# Side-chain changes in a minibinder against a DUF6596 protein

The target is a DUF6596 domain-containing protein from Tessaracoccus flavescens, and the sequence used may be just one domain of it. Its site is mostly helical, with nonpolar residues such as Val2, Val5, Ile9, Phe24, Leu26 and Leu33 lying among charged and polar ones.

Target sequence: MVLTVIYAIYNEGYVTTAGELSRFDLSQEALRLARVVVRHVPDHLEATGLLALLPLLQARRPARIGQGGRLVPLPEQDRSLWDATMIAEGHDLVRALLAANRPGPFQYQAAIQAVHCDAERDEDTDWAQILTLYDQLIAAEPSDAARRARIVAVGHLHGPEAALADDGAQRISPELLVEVPQVAGLG

Starting binder: PIDYEFYKENIKKILDLLEELDEKIEEAEKNGSSSEEIWKIFAEYLEKIAKILEKIKKEIEEFLLDEI

Structure prediction before any mutation:
């Protein structure tokens, strides 16, 4: 309950920043809360997974809000605006979690974002690894959001016809297949 | 149509609860409270916030169904 609510607070801050920034940024508060949680339960690998995930997502914030407050999809973002310090923080935690080798849903999500952040350009993205990680995430914690995000990876790896042939794709317009974030927090 | 004043009012409630949570956690850490005691504070406040997020989520889901 605690970890999922912190992530929900982060995602709400992601949605609400499009038109107005408050003095208290919900996404920054969620990140601060995740640090406090990990400080008090340092052996809880899912808590550490959440703490890895949030900086990797937050690093993109300068590139995520575009013209007229529109959310900029990940392929269209200017990667030179990504916060390298936050990426390094998240990446170091993902590396430590891989070494601990007791995976879970937040750790899979953090790993997916680390793969995105490792690509210098959108075309360098390792979609094969991302697809494998989505398969592992879905096996651990089935969700429609993860299945839709997996379809996006299929499209990038095998082309739009393969993505449209997938059982889950028939409910989503082709334009939206690249916009389906895994669990509301993704660009 | 979603009432944006309802949304803004509930976001303000979440922000107020988060500020109170921050104060409670800071006080507990200063007083040397155990991690179990700090976890109880988190659970109390985050349960309240989760209920507010659920009300907002219902409003957002109805809006998104109209967009998809």
């Amino acid at each position: 309950m605690v970890l999922t609510v912190i992530y929900a607070i982060y995602n709400e801050g992601y949605v609400t920043t499009a038109g107005e920034l408050s003095r208290f940024d919900l996404s920054q508060e969620a990140l601060r809360l995740a640090r406090v949680v990990v400080r008090h339960v340092p052996d809880h690998l899912e808590a550490t997974g959440l703490l890895a995930l949030l900086p990797l997502l937050q690093a993109r914030r300068p590139a995520r809000i575009g013209q007229g407050g529109r959310l900029v999809p990940l392929p269209e973002q200017d990667r030179s605006l990504w916060d390298a310090t936050m990426i390094a923080e998240g990446h170091d935690l993902v590396r430590a979690l891989l070494a601990a080798n007791r995976p879970g849903p937040f750790q899979y999500q953090a790993a997916i974002q680390a793969v995105h952040c490792d690509a210098e350009r959108d075309e360098d993205t390792d979609w094969a690894q991302i697809l494998t990680l989505y398969d592992q995430l879905i096996a651990a914690e089935p969700s429609d959001a993860a299945r839709r995000a997996r379809i996006v990876a299929v499209g990038h790896l095998h082309g739009p016809e393969a993505a449209l042939a997938d059982d889950g794709a028939q409910r989503i317009s082709p334009e939206l297949l690249v916009e389906v974030p895994q669990v509301a927090g993704l660009g | 149509p979603i009432d944006y004043e309802f949304y803004k009012e509930n976001i303000k409630k979440i922000l107020d609860l988060l500020e109170e949570l921050d104060e409670k956690i800071e006080e507990a850490e200063k007083n040397g409270s155990s991690s179990e005691e700090i976890w109880k504070i988190f659970a109390e406040y985050l349960e309240k916030i989760a209920k507010i997020l659920e009300k907002i989520k219902k409003e957002i889901e109805e809006f998104l169904l109209d967009e998809i």

The 68-residue binder meets this site with two helices. Every structure and outcome described here is computed, not measured. Each step mutates the working design, the best binder so far, and is compared with it. Mutated positions always belong to the binder.

## Step 1: Leu18 to Ile

This mutation brings a large predicted gain and gives the new working design. In the first helix, Leu18 lies against target Ile9 and Glu29, whereas Ile18 rests on target Leu33, and the binder shifts its seating. A side chain that branches nearer the backbone may fit better here, although this one exchange hardly explains so large an effect.

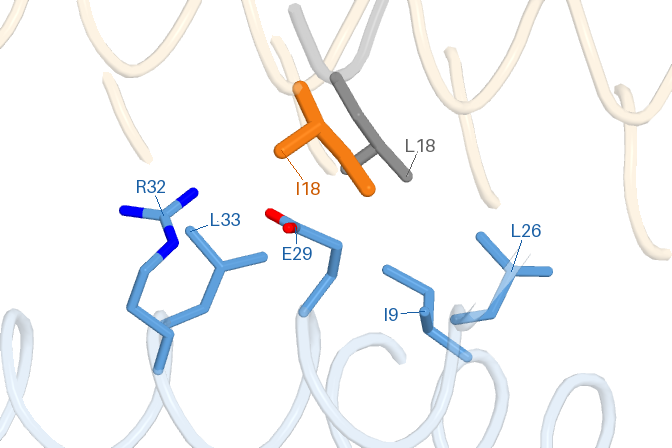
Leu18 to Ile, with the old side chain gray, the new one orange, and target residues including Ile9, Glu29 and Leu33 blue. Only one of the repeated predictions is pictured each time, with dashes for its possible hydrogen bonds; the discussion ignores those that don't recur across predictions.

## Step 2: Tyr7 to Asn, Ile14 to Val, Leu64 to Val

The variant is predicted to bind worse and is dropped. Tyr7, in the first helix, hydrogen-bonds to target Glu12 and Thr16, while the shorter Asn makes no lasting contact. That is the likeliest cause, since position 14 only grazes the target and position 64 stays clear, before and after.

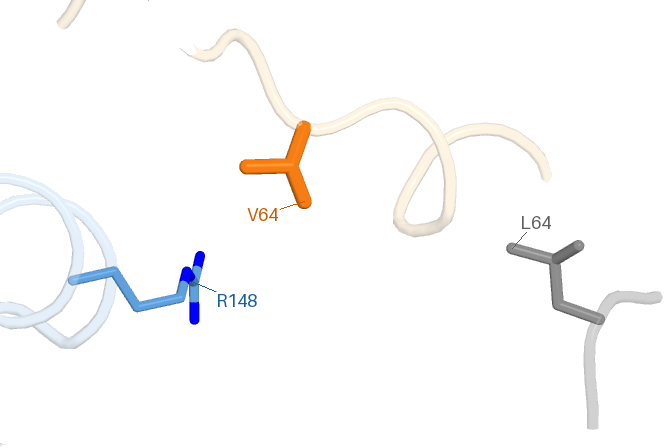
Leu64 to Val near target Arg148, with the old binder laid onto the new pose.

## Step 3: Ile11 to Leu, Ile14 to Val, Glu47 to Arg

These mutations come out far behind in the prediction and are discarded. Ile11 touches target Phe24 and Leu26, but Leu11 keeps only Leu26. Arg47, in the second helix, meets target Met1 as Glu did, and Val14 remains marginal. The binder moves, but the contacts do not account for the size of the loss.

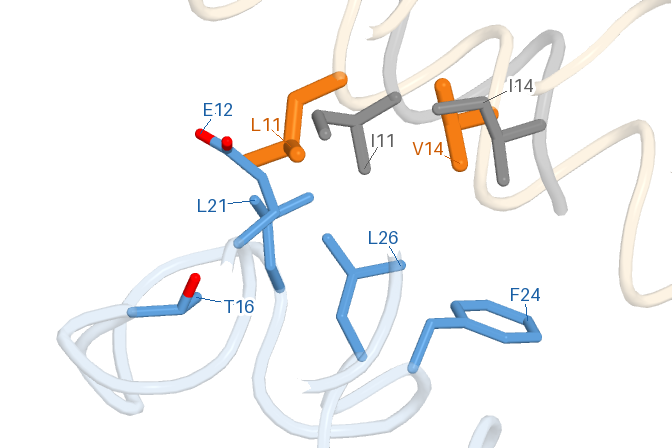
Ile11 to Leu and Ile14 to Val, with target Leu21, Phe24 and Leu26.

## Step 4: Phe42 to Trp, Glu47 to Trp, Ala50 to Gln

Enlarging these second-helix residues is a predicted loss, so the working design stands. Trp42 adds target Leu33 and a hydrogen bond to His40, but binder Glu29 stops packing against His40 and binder Ser35 loses its bond to that residue's backbone. The added bulk may displace these existing contacts. Trp47 scarcely reaches target Met1, and Gln50 stays on Val5.

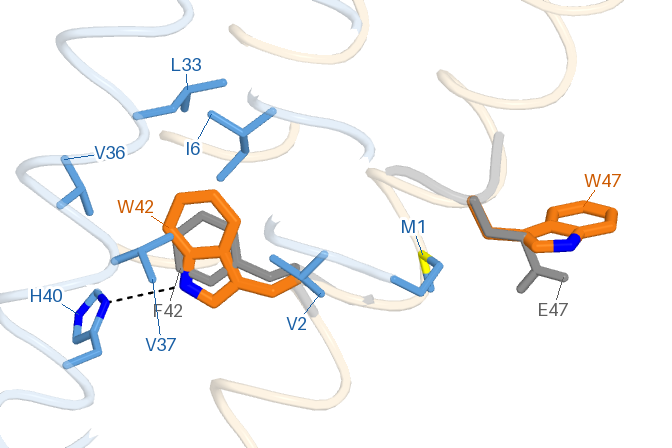
Phe42 to Trp and Glu47 to Trp, with target Met1, Leu33 and His40.

## Step 5: Ile11 to Leu, Ser35 to Leu, Leu46 to Asn

The binder is predicted to bind far worse, and the set is rejected. No reliable placement emerges, so only the former contacts can guide us. Leu46 packs against target Val2, Val5 and Ile6, a nonpolar patch poorly suited to an amide. Leu35 lacks the hydroxyl of Ser, and Leu11 features in another large loss, so any of them could contribute.

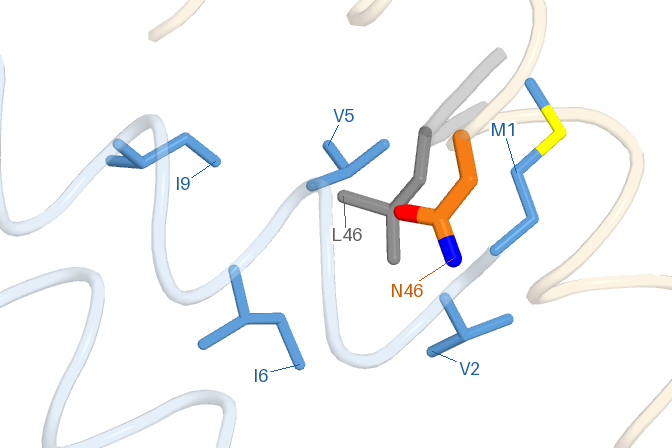
Leu46 to Asn, with target Val2, Val5 and Ile6.

## Step 6: Leu15 to Gln, Leu21 to Gln, Glu61 to Tyr

This combination comes out behind in the prediction and is not kept. Leu15 spans target Phe24 and Leu26, while Gln15 trades Leu26 for Glu29. Binder position 21 still only brushes target Leu33, and Tyr61 finds target Glu175, outside the main site. Reduced nonpolar contact may matter, but no mutation is isolated.

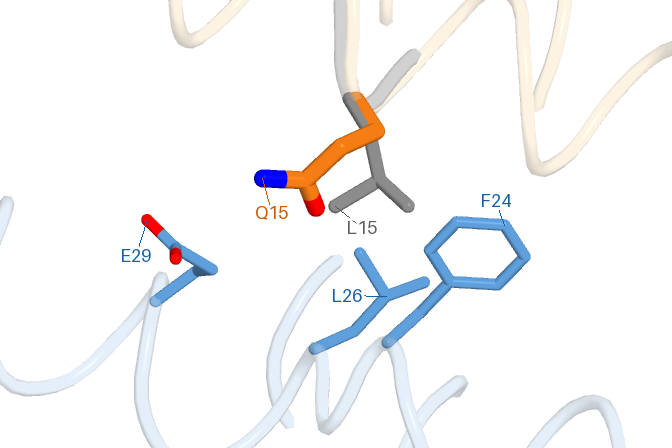
Leu15 to Gln, with target Phe24, Leu26 and Glu29.

## Step 7: Tyr7 to His, Ser35 to His, Leu46 to Phe

A predicted loss leaves the working design unchanged. His7 keeps the hydrogen bond to target Glu12 but not to Thr16, and His35 preserves the bond to the target His40 backbone. Phe46 extends to target Ile9 and Leu33, while binder Ala50 leaves target Val5. The rigid ring may wedge the helix away despite touching more residues.

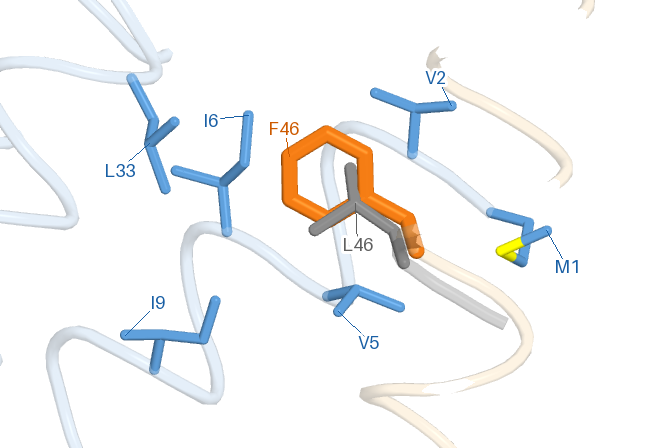
Leu46 to Phe, with target Val5, Ile9 and Leu33.

## Step 8: Tyr7 to Arg, Ile11 to Ala, Glu47 to Met

Together these are predicted to bind worse, and none is retained. Arg7 forms a salt bridge with target Glu12, but the small Ala11 loses target Phe24, and Met47 merely maintains contact with target Met1. The new charge pair apparently cannot offset giving up the Tyr and Ile side chains.

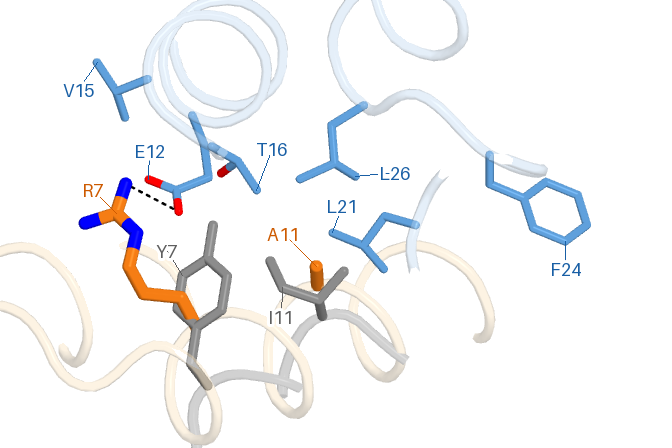
Tyr7 to Arg and Ile11 to Ala, with target Glu12, Phe24 and Leu26.

## Step 9: Lys8 to Arg, Leu15 to His, Phe42 to Ser

The prediction is essentially unchanged, so the working design stays. Arg8 exchanges a salt bridge with target Glu20 for a hydrogen bond to the target Leu21 backbone. His15 leaves target Leu26 and hydrogen-bonds to target Glu29. Ser42 loses target Val2 and Val36, keeping Val37. New first-helix contacts in the shifted pose may compensate for the missing ring.

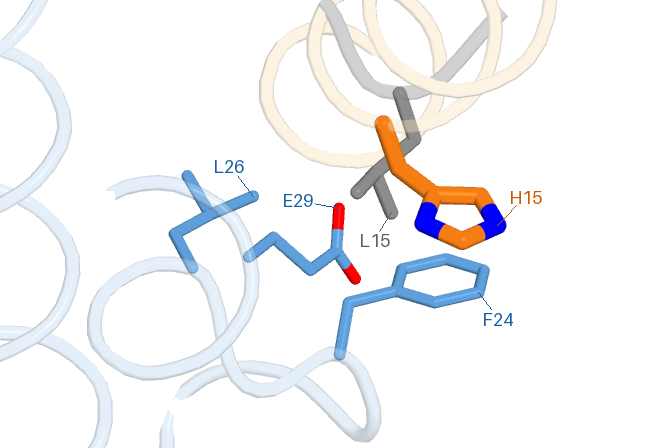
Leu15 to His, with target Phe24, Leu26 and Glu29.

## Step 10: Lys8 to Glu

Reversing this charge comes out level in the prediction and is not adopted. The salt bridge to target Glu20 disappears, and Glu8 finds no regular partner. Because the mutation stands alone, it suggests that this bridge contributes little.

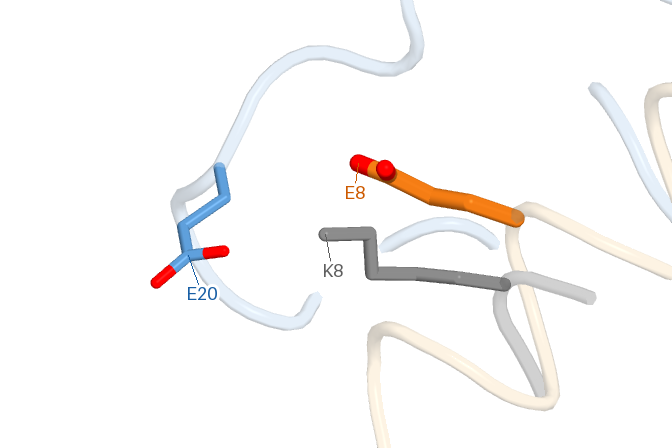
Lys8 to Glu, with target Glu20.

## Step 11: Ile11 to Tyr, Lys12 to Gln, Leu46 to Met

This variant is predicted to bind better and becomes the working design. Tyr11 keeps target Phe24 and Leu26, adds Thr16 and Leu21, and takes over the hydrogen bond to Glu12 from binder Tyr7. A ring with a hydroxyl plausibly suits this mixed surface. Credit may be shared with the flexible Met46, which trades target Ile6 for Met1, and with Gln12, which just reaches target Phe24.

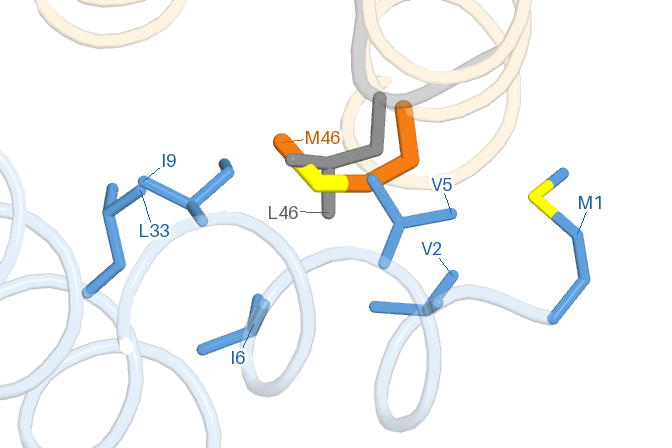
Leu46 to Met, with target Met1, Val2, Val5 and Ile6.

## Step 12: Lys8 to Val, Tyr11 to Asp, Ile60 to Arg

Predicted binding holds steady, and the mutations are set aside. Val8 loses touch with the target. Asp11 gives up most of the ring's packing and sits near the like-charged target Glu12, but pairs with target Arg23. Arg60, in the second helix, pairs with Glu12. These salt bridges may balance the lost packing.

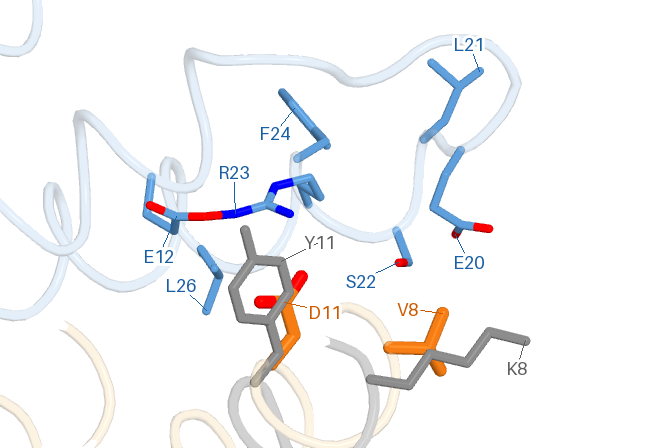
Tyr11 to Asp and Lys8 to Val, with target Glu12, Glu20 and Arg23.

## Step 13: Gln12 to Asn, Leu15 to Tyr, Leu64 to Gln

There is neither a predicted gain nor a loss, and the working design remains. Asn12 settles against target Phe24. Tyr15 keeps the contacts of Leu and adds target Glu29 and a hydrogen bond to the target Asp25 backbone, while Gln64 loses a contact with target Val178. The extra contacts bring no evident net benefit.

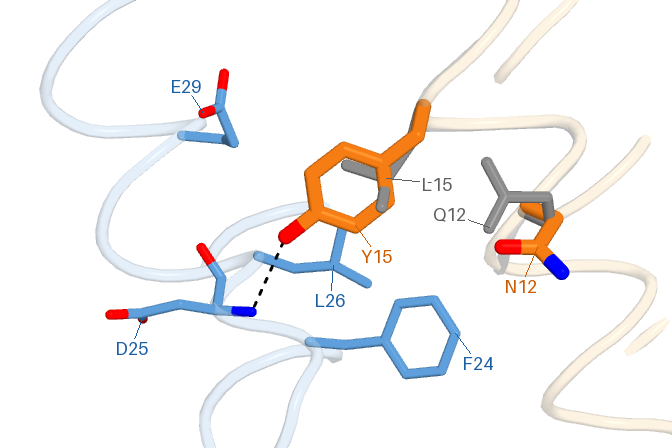
Leu15 to Tyr and Gln12 to Asn, with target Phe24, Asp25 and Glu29.

## Step 14: Ile2 to Phe, Lys40 to Asp, Ile60 to Arg

These mutations come out ahead in the prediction and are carried forward. None of the old side chains makes steady contact. Now Phe2, in the N-terminal loop, packs against target Leu21, and Arg60 forms a salt bridge with target Glu12, while Asp40 stays out of contact. Both new contacts plausibly help, though neither is tested alone.

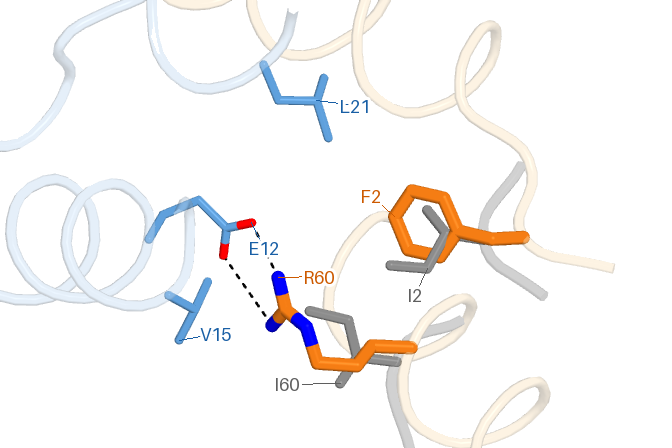
Ile60 to Arg and Ile2 to Phe, with target Glu12, Val15 and Leu21.

## Step 15: Leu15 to Asn, Ile18 to Val, Ile38 to Tyr

The prediction is about even, so the working design is unaltered. Asn15 only skims target Phe24 and Leu26. Val18, branched like Ile, keeps target Leu33 and adds target Glu29, and Tyr38 rests on target His40 as Ile did. Position 15 appears fairly tolerant.

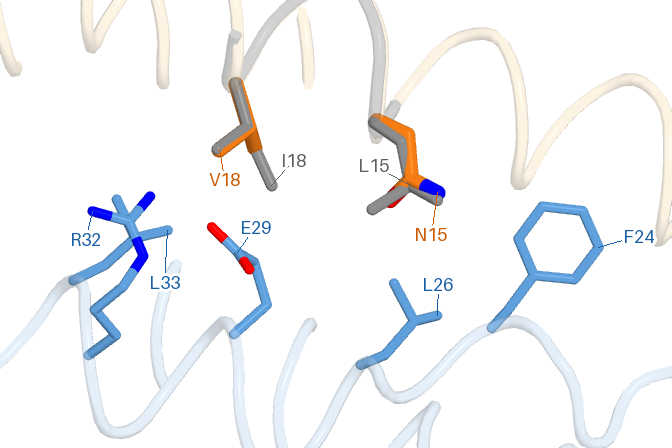
Ile18 to Val and Leu15 to Asn, with target Phe24, Leu26 and Leu33.

## The resulting design

The best design is that of step 14, which also carries the mutations of steps 1 and 11. It is predicted to bind far better than the starting binder, with a confidently modelled interface.

Final sequence: PFDYEFYKENYQKILDLIEELDEKIEEAEKNGSSSEEIWDIFAEYMEKIAKILEKIKKEREEFLLDEI

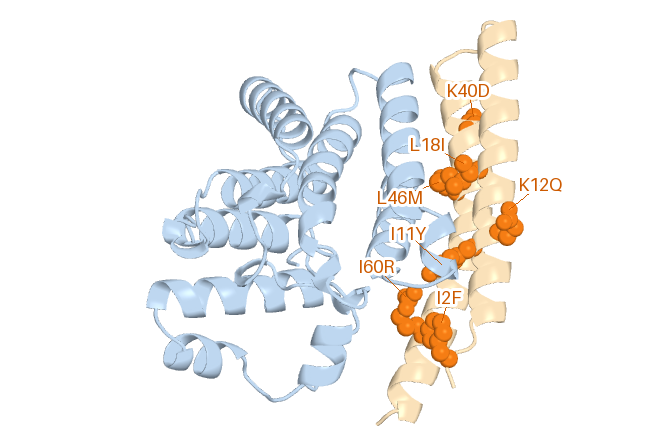
The final complex, with the target pale blue, the binder pale orange, and side chains that differ from the start as orange spheres.

## What the target wants from a binder

The predictions most clearly favor a β-branched nonpolar residue at binder position 18, against target Leu33. With less certainty, because mutations come in groups, they favor Tyr11 between target Glu12 and Phe24, aromatic residues at 2 and 7 against target Leu21, and Arg60 opposite Glu12. Along the second helix, they favor flexible, nonpolar Met or Leu at 46 against target Val2 and Val5. Binder Trp39, Phe42, Ile49 and Leu53 complete that face, while binder Glu29 and Ser35 hydrogen-bond to target His40.

Leu or Ala at 11, Trp at 42, Asn or Phe at 46, and the replacements for Tyr7 appear only in predicted losses and are best treated warily. Positions 8 and 15 allow more freedom, and added contacts alone do not ensure a predicted gain.